Changing a minibinder against an ACT domain-containing protein

The target was an ACT domain-containing protein, possibly a single domain of it, with this sequence: MSLERIVIMARDEVGVLSHITSILAQANINLQSINTQVNGEHGTIVISTDDTDGALVALADAGYSAVTDDAMLIRLKDEPGALAKIAQRFSDAGINIRSVHIMDRKDGFATITLSTSEEDRPRAEALVESEERM

Its site comprised several beta strands and the helices and loops beside them. The starting design was a 73-residue minibinder: SIHYPYVVRIDREFREAAESVLRALREAGYPFRFERIDRPGSSPFARYYEIRLSSPEIFAEVLEKVFEWFQAN

The predicted pose of the binder on its target:
Amino acid sequence: MSLERIVIMARDEVGVLSHITSILAQANINLQSINTQVNGEHGTIVISTDDTDGALVALADAGYSAVTDDAMLIRLKDEPGALAKIAQRFSDAGINIRSVHIMDRKDGFATITLSTSEEDRPRAEALVESEERM
Amino acid sequence: SIHYPYVVRIDREFREAAESVLRALREAGYPFRFERIDRPGSSPFARYYEIRLSSPEIFAEVLEKVFEWFQAN
């Protein structure tokens, strides 16, 4: 069984780890790993659980920003066909996009997240990196 | 039973985009599930529209529709 990891975007504050573990315990979700990563000016907390969807809901209900580790953050130029081009590239490569979250639009860019199966993730990341380097 | 594995989430800021998609889905008669998520907080995962779709073809059409809305607005 493959367990998805959850990335929680949080400021590095006293009590955040304790709060997250309490949230999961109250939702009867088994926390399997928890650690902090340094990502520039904001800390992230990476967890692994036995119930990814339940954890995401519980964390969001408590006001935390969290995404699955299988989600790729993409900034697209706000121009005709940008998303369709990415979707076509994924389709041509045989990669099934499972979800899209359109998060914001500013400064001429749209910010979205995409998710795929864990098996497809490395190829999907390569396609996204190839597109961004253009 | 119908399974809805394809997910489009649209931030609550873009209400009209979500409404445009829903109108198109209803007019076409495509099956879908819709939910409005309203949780406390400012996270993009606290407040959004969720549209779940049954096929990759419908999913692609919905994504194109959302971006068409962004181009017009």
């Amino acid at each position: 069984m493959s367990l998805e990891r959850i990335v929680i975007m949080a400021r590095d504050e006293v009590g955040v780890l304790s709060h997250i573990t309490s949230i999961l315990a109250q939702a009867n979700i088994n926390l399997q790993s928890i650690n902090t990563q340094v990502n520039g000016e904001h800390g992230t907390i990476v967890i692994s659980t036995d119930d990814t969807d339940g954890a995401l809901v519980a964390l969001a209900d408590a006001g935390y920003s969290a995404v699955t580790d299988d989600a790729m953050l993409i900034r697209l130029k706000d121009e005709p066909g940008a998303l369709a081009k990415i979707a076509q590239r994924f389709s041509d490569a045989g990669i099934n996009i499972r979800s899209v979250h359109i998060m914001d639009r500013k400064d001429g860019f749209a910010t979205i997240t995409l998710s795929t199966s864990e098996e497809d993730r490395p190829r999907a990341e390569a396609l996204v990196e190839s597109e961004e380097r253009m | 039973s119908i399974h809805y594995p394809y997910v489009v989430r649209i931030d609550r800021e873009f209400r009209e985009a979500a409404e445009s998609v829903l109108r198109a889905l209803r007019e076409a008669g495509y099956p879908f599930r819709f939910e409005r998520i309203d949780r406390p907080g400012s996270s993009p995962f606290a407040r959004y529209y969720e549209i779940r779709l049954s096929s990759p073809e419908i999913f692609a059409e919905v994504l194109e529709k959302v971006f068409e809305w962004f181009q017009a607005n």

All structures and binding outcomes described here were computed, not measured in the lab.

The first variant made F67D in the binder's second helix. Phe67 had no assignable contacts, because the starting design could not be placed reliably on the target. The change was predicted to be beneficial and was kept. Asp67 lay against target Gly81 and Leu83 and hydrogen-bonded to the backbone of Leu83 and Ala84. A target helix begins here, and its exposed backbone NH groups probably suited a small, negatively charged side chain.

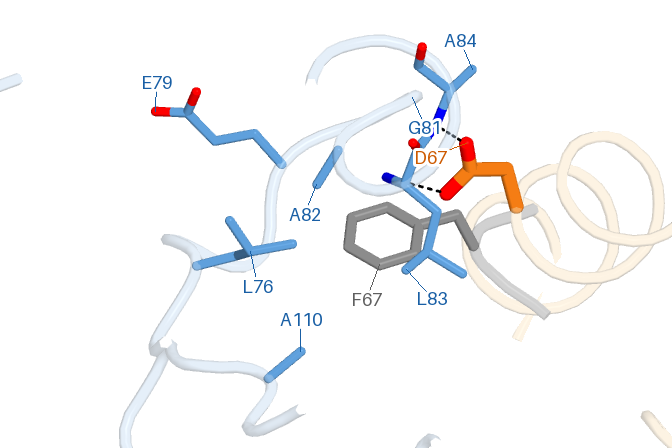
F67D is shown near target Gly81, Leu83 and Ala84, with the old side chain gray, the new one orange and target residues blue. The close-ups each come from a single predicted structure, whose polar contacts are dashed; the text counts only contacts that most of the models share.

Next came V8I/R9E/L63E. In the binder's first strand, Val8 grazed target Val100 and Ile102, while Arg9 paired with their backbones and rested against target His101. Binder Leu63 touched Val100 from the second helix. The variant ranked far lower, and its placement became uncertain. Burying a charge at position 63 or losing the arginine could each explain this.

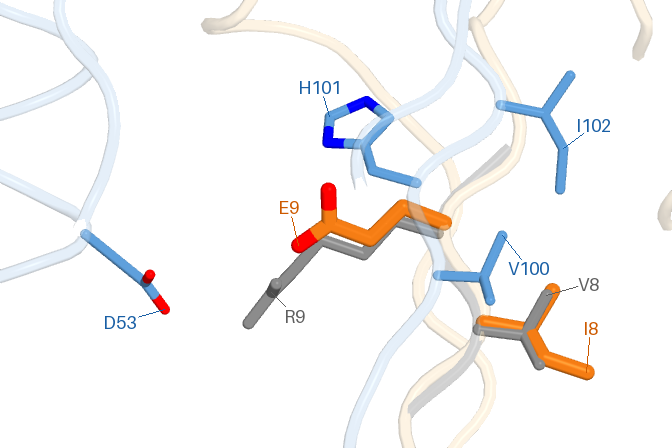
R9E and V8I are laid onto the earlier pose beside target Val100, His101 and Ile102.

F14H/N73D altered two binder loop residues: Phe14, which lay against target Asp104 and Arg105, and Asn73, which brushed Arg105. Predicted affinity was lower, with no dependable binding mode. Histidine may have covered this surface less well than phenylalanine, though the two changes were not separated.

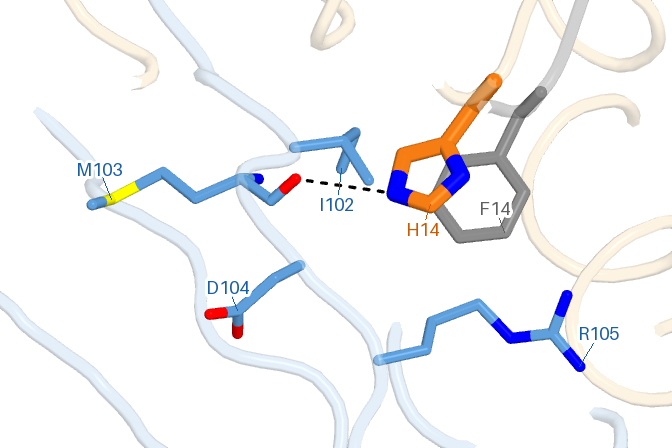
F14H is shown with target Ile102, Asp104 and Arg105.

In D11M/Y48Q/E50M, all the changes fell in binder strands. Asp11 had paired with the backbone of target Ile102 and touched Met103, Tyr48 had contacted target His101, and Glu50 had no consistent partner. The combination was predicted to be severely damaging. No trustworthy complex remained to show which change was responsible.

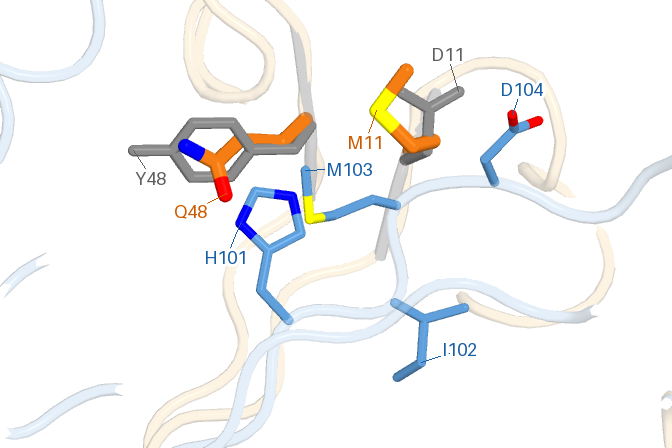
D11M and Y48Q are overlaid on the earlier pose near target His101, Ile102 and Met103.

R9T changed only the binder arginine that paired with target Val100 and Ile102 and leaned on His101. This variant was predicted to bind much worse and could not be positioned with confidence. Threonine generally suits strands and retains the same backbone groups, so the arginine side chain probably mattered, through its reach or its charge. Glutamate would have supplied neither.

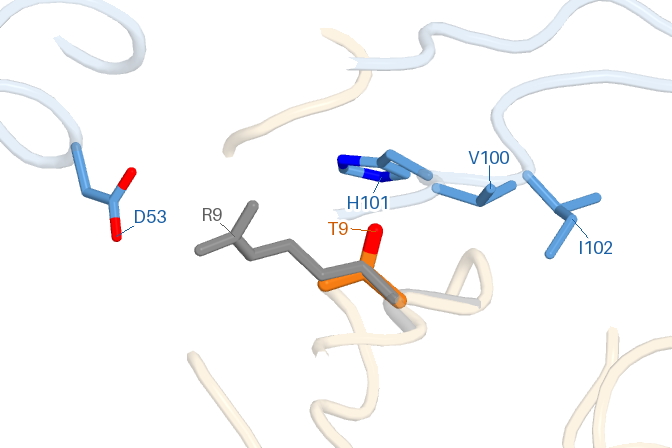
R9T is laid onto the earlier pose with target Asp53, Val100, His101 and Ile102.

V66K replaced a valine in the binder's second helix that touched target Leu83. It ranked far below the running best. The complex was no longer well defined, plausibly because a charged lysine fitted poorly against a hydrophobic patch.

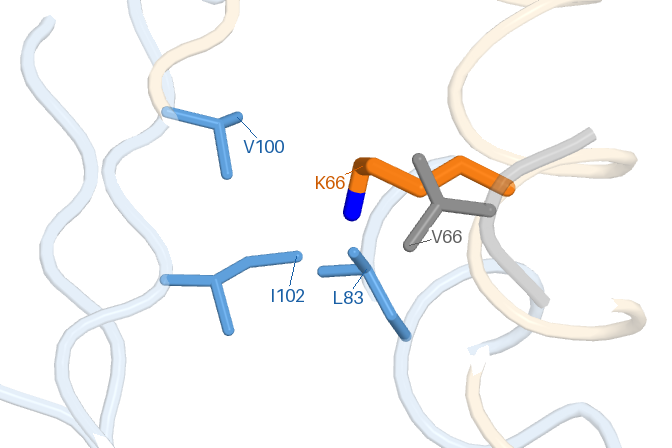
V66K is shown beside target Leu83, Val100 and Ile102.

With Y48T, the binder's third-strand tyrosine against target His101 was changed on its own. The result was predicted to be deleterious, and the placement was unreliable. A broad aromatic ring may support the histidine in a way that neither threonine nor the earlier glutamine could.

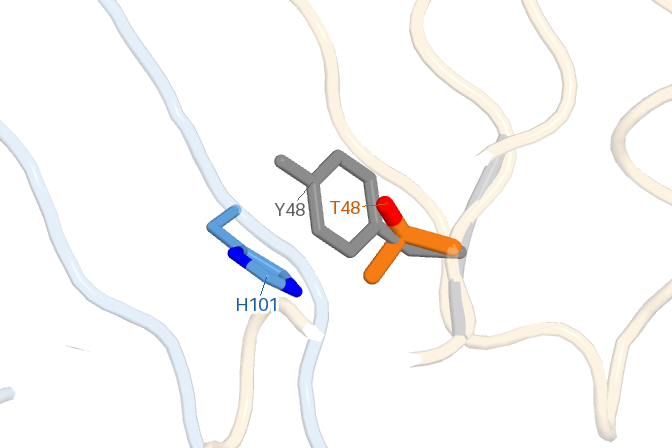
Y48T is superimposed on the earlier pose next to target His101.

I10T/F45W changed binder Ile10, which skimmed target Ile102, and the loop residue Phe45, which met target Leu56, Ala60 and Met103. Predicted affinity was much lower, and no clear arrangement emerged. Threonine may have removed useful hydrophobic surface, or tryptophan may have been too bulky.

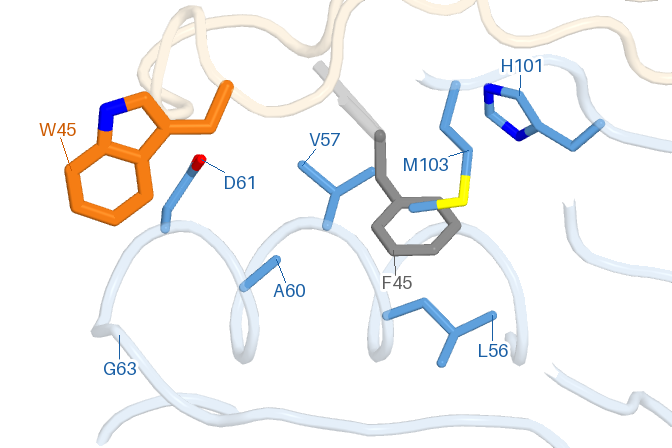
F45W is laid onto the earlier pose near target Leu56, Ala60 and Met103.

D67H exchanged the binder aspartate that hydrogen-bonded to the backbone of target Leu83 and Ala84. It was predicted to be strongly deleterious, so the running best still carried F67D alone. Like the original phenylalanine, histidine gave no reliable complex, consistent with a preference for a compact carboxylate at the start of the target helix.

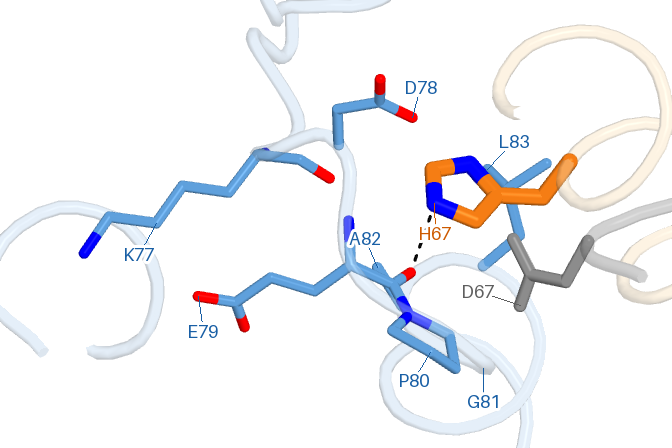
D67H is shown with target Pro80, Gly81, Ala82 and Leu83.

F45Y added a hydroxyl to the binder ring that contacted target Leu56, Ala60 and Met103. This variant ranked higher and became the running best. The binder shifted, with Tyr45 staying against Met103 and forming a hydrogen bond to target Asp104, while binder Pro44 lost its contact with Met103. Tyrosine probably offered a polar attachment without the bulk of tryptophan, although the shift may also have contributed.

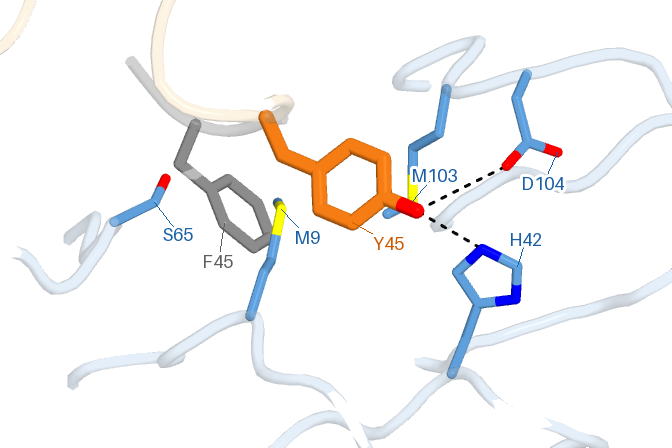
F45Y is shown with the old binder laid onto the new pose, near target Met9, His42, Met103 and Asp104.

I10L/R39K/V66I followed. Binder Ile10 had only light contact with target Ile102, Arg39 sat in a loop without a steady partner, and Val66 touched target Leu83 and Ile102. The variant was predicted to bind better, and all three changes were carried forward. Leu10 settled more fully against Ile102, Ile66 kept the Leu83 contact, and Lys39 remained unengaged. Binder Tyr6 lost its close contact with target Asn96. Improved hydrophobic fit is a reasonable inference, but no single change can be credited.

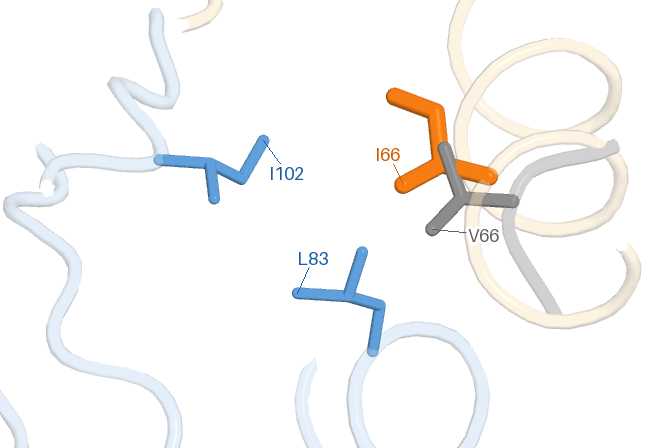
V66I is shown beside target Leu83 and Ile102.

Y6N/F59L replaced two binder aromatics. Tyr6, in the first strand, lightly touched target Asn96, Ile97 and Arg98, while Phe59, in the second helix, lay against target Ile97, Ser99 and Val100. The pair was predicted to be advantageous and joined the running best. Asn6 hydrogen-bonded to the backbone of Ile97, and Leu59 retained contact with that residue alone. The new bond may have secured the end of the paired strands, or the smaller side chains may have fitted more easily.

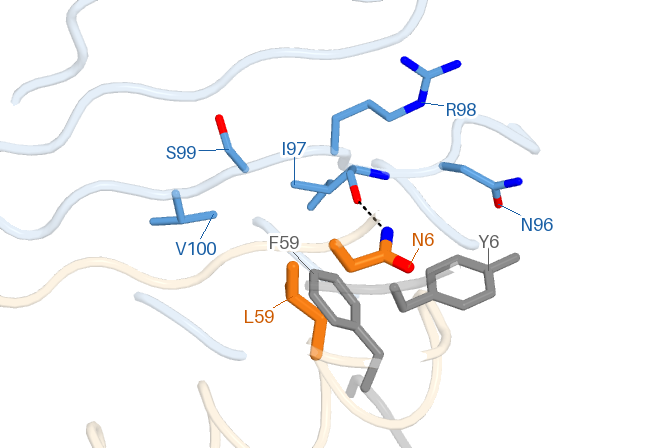
F59L and Y6N are shown along target Asn96 to Val100.

S43F/D67Y involved binder Ser43, a loop residue against target Tyr64, and Asp67, still bonded to the backbone of target Leu83 and Ala84. The variant ranked far lower and lacked a credible binding mode. Phe43 may have contributed, but the result fitted the earlier poor predictions for rings at position 67.

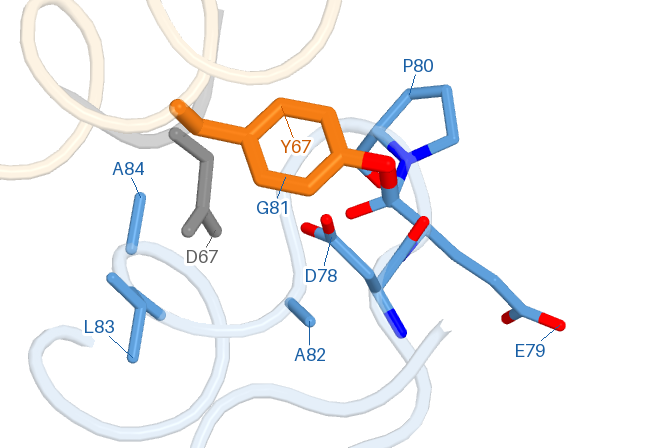
D67Y is shown near target Gly81, Leu83 and Ala84.

P5A changed a binder loop proline that just reached target Arg98. It was predicted to be neutral and was not kept. Ala5 made the same glancing contact, and binder Asn6 gained a hydrogen bond to target Asn96 without evident benefit. Position 5 was probably too peripheral to matter much.

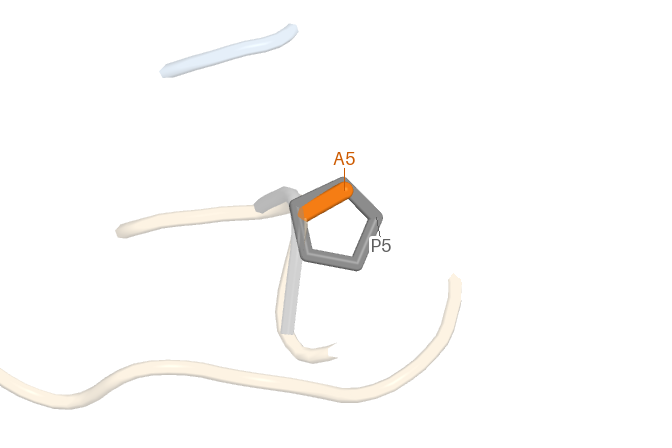
P5A is shown with no target residue close enough to be drawn.

F70Q altered a residue in the binder's second helix that lay against target Arg105 and hydrogen-bonded to it through its own backbone. The variant was predicted to bind worse. Gln70 still touched and hydrogen-bonded to Arg105, and binder Asp67 even gained a salt bridge to it, so the contacts did not explain the decline. Perhaps the ring provided packing that exposed polar interactions could not replace.

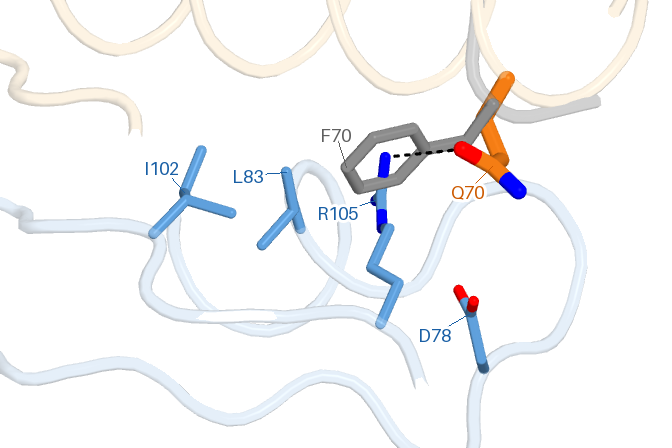
F70Q is shown with target Asp78, Leu83, Ile102 and Arg105.

F14R returned to the binder loop phenylalanine, which by then contacted target Ile102, Asp104 and Arg105. Predicted affinity was far lower, and the binder's position became uncertain. Repulsion from Arg105 is possible, but a need for a hydrophobic ring would also fit the earlier histidine variant.

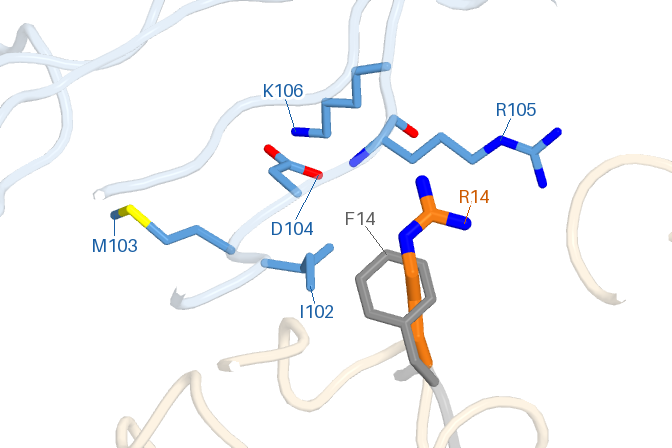
F14R is laid onto the earlier pose beside target Ile102, Asp104 and Arg105.

E64Q removed the charge from a residue in the binder's second helix that grazed target Ala84. The change was predicted to be tolerated, ranking about level with the running best, and was not adopted. Gln64 had no persistent target contact, suggesting that this position contributed little.

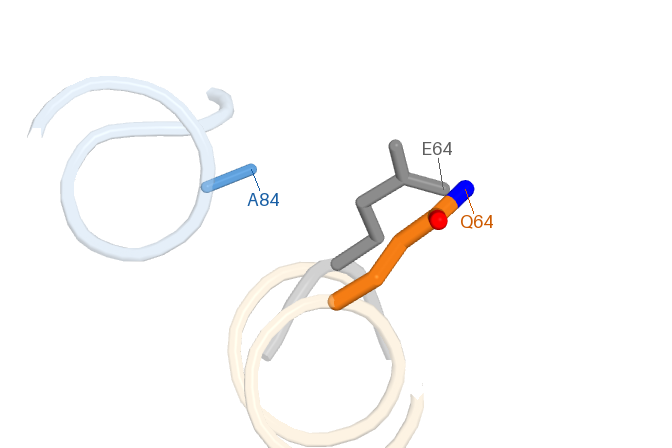
E64Q is shown near target Ala84.

The best design overall carried Y6N/I10L/R39K/F45Y/F59L/V66I/F67D. It ranked far higher than the start and had a confidently predicted interface. Its sequence was: SIHYPNVVRLDREFREAAESVLRALREAGYPFRFERIDKPGSSPYARYYEIRLSSPEILAEVLEKIDEWFQAN

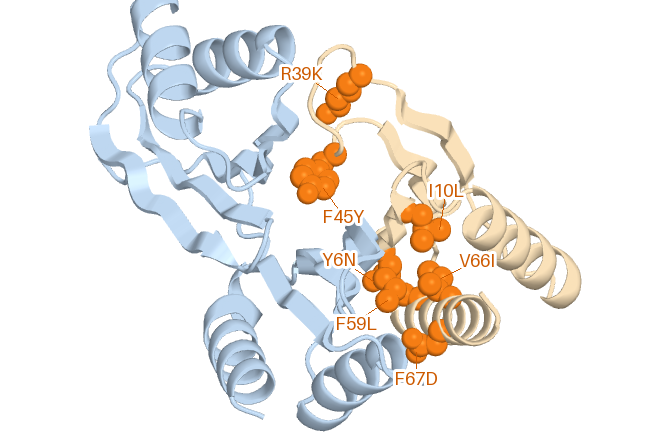
The whole final complex is shown with the target pale blue, the binder pale orange and side chains that differ from the start as orange spheres.

Against this target, the predictions favored a binder strand that extended the target's sheet, with binder Val7, Arg9 and Asp11 pairing with the backbone of target Arg98, Val100 and Ile102, and binder Asn6 bonding to target Ile97. Alongside it, they favored aliphatic side chains at binder positions 10, 59, 63 and 66, covering target Leu83, Ile97, Val100 and Ile102. The clearest preference was for aspartate at binder position 67, facing the start of the target helix.

Aromatic residues completed the modelled interface. Binder Phe14 and Phe70 met target Arg105, and binder Tyr48 joined Arg9 against target His101. Binder Tyr45 lay among target Met9, Ala10, His42 and Met103, its hydrogen bond going to His42 in the final complex. The predictions argued against a ring at position 67, a charge within the hydrophobic patch, shorter replacements for Arg9, and polar substitutes for the rings at positions 14, 48 and 70.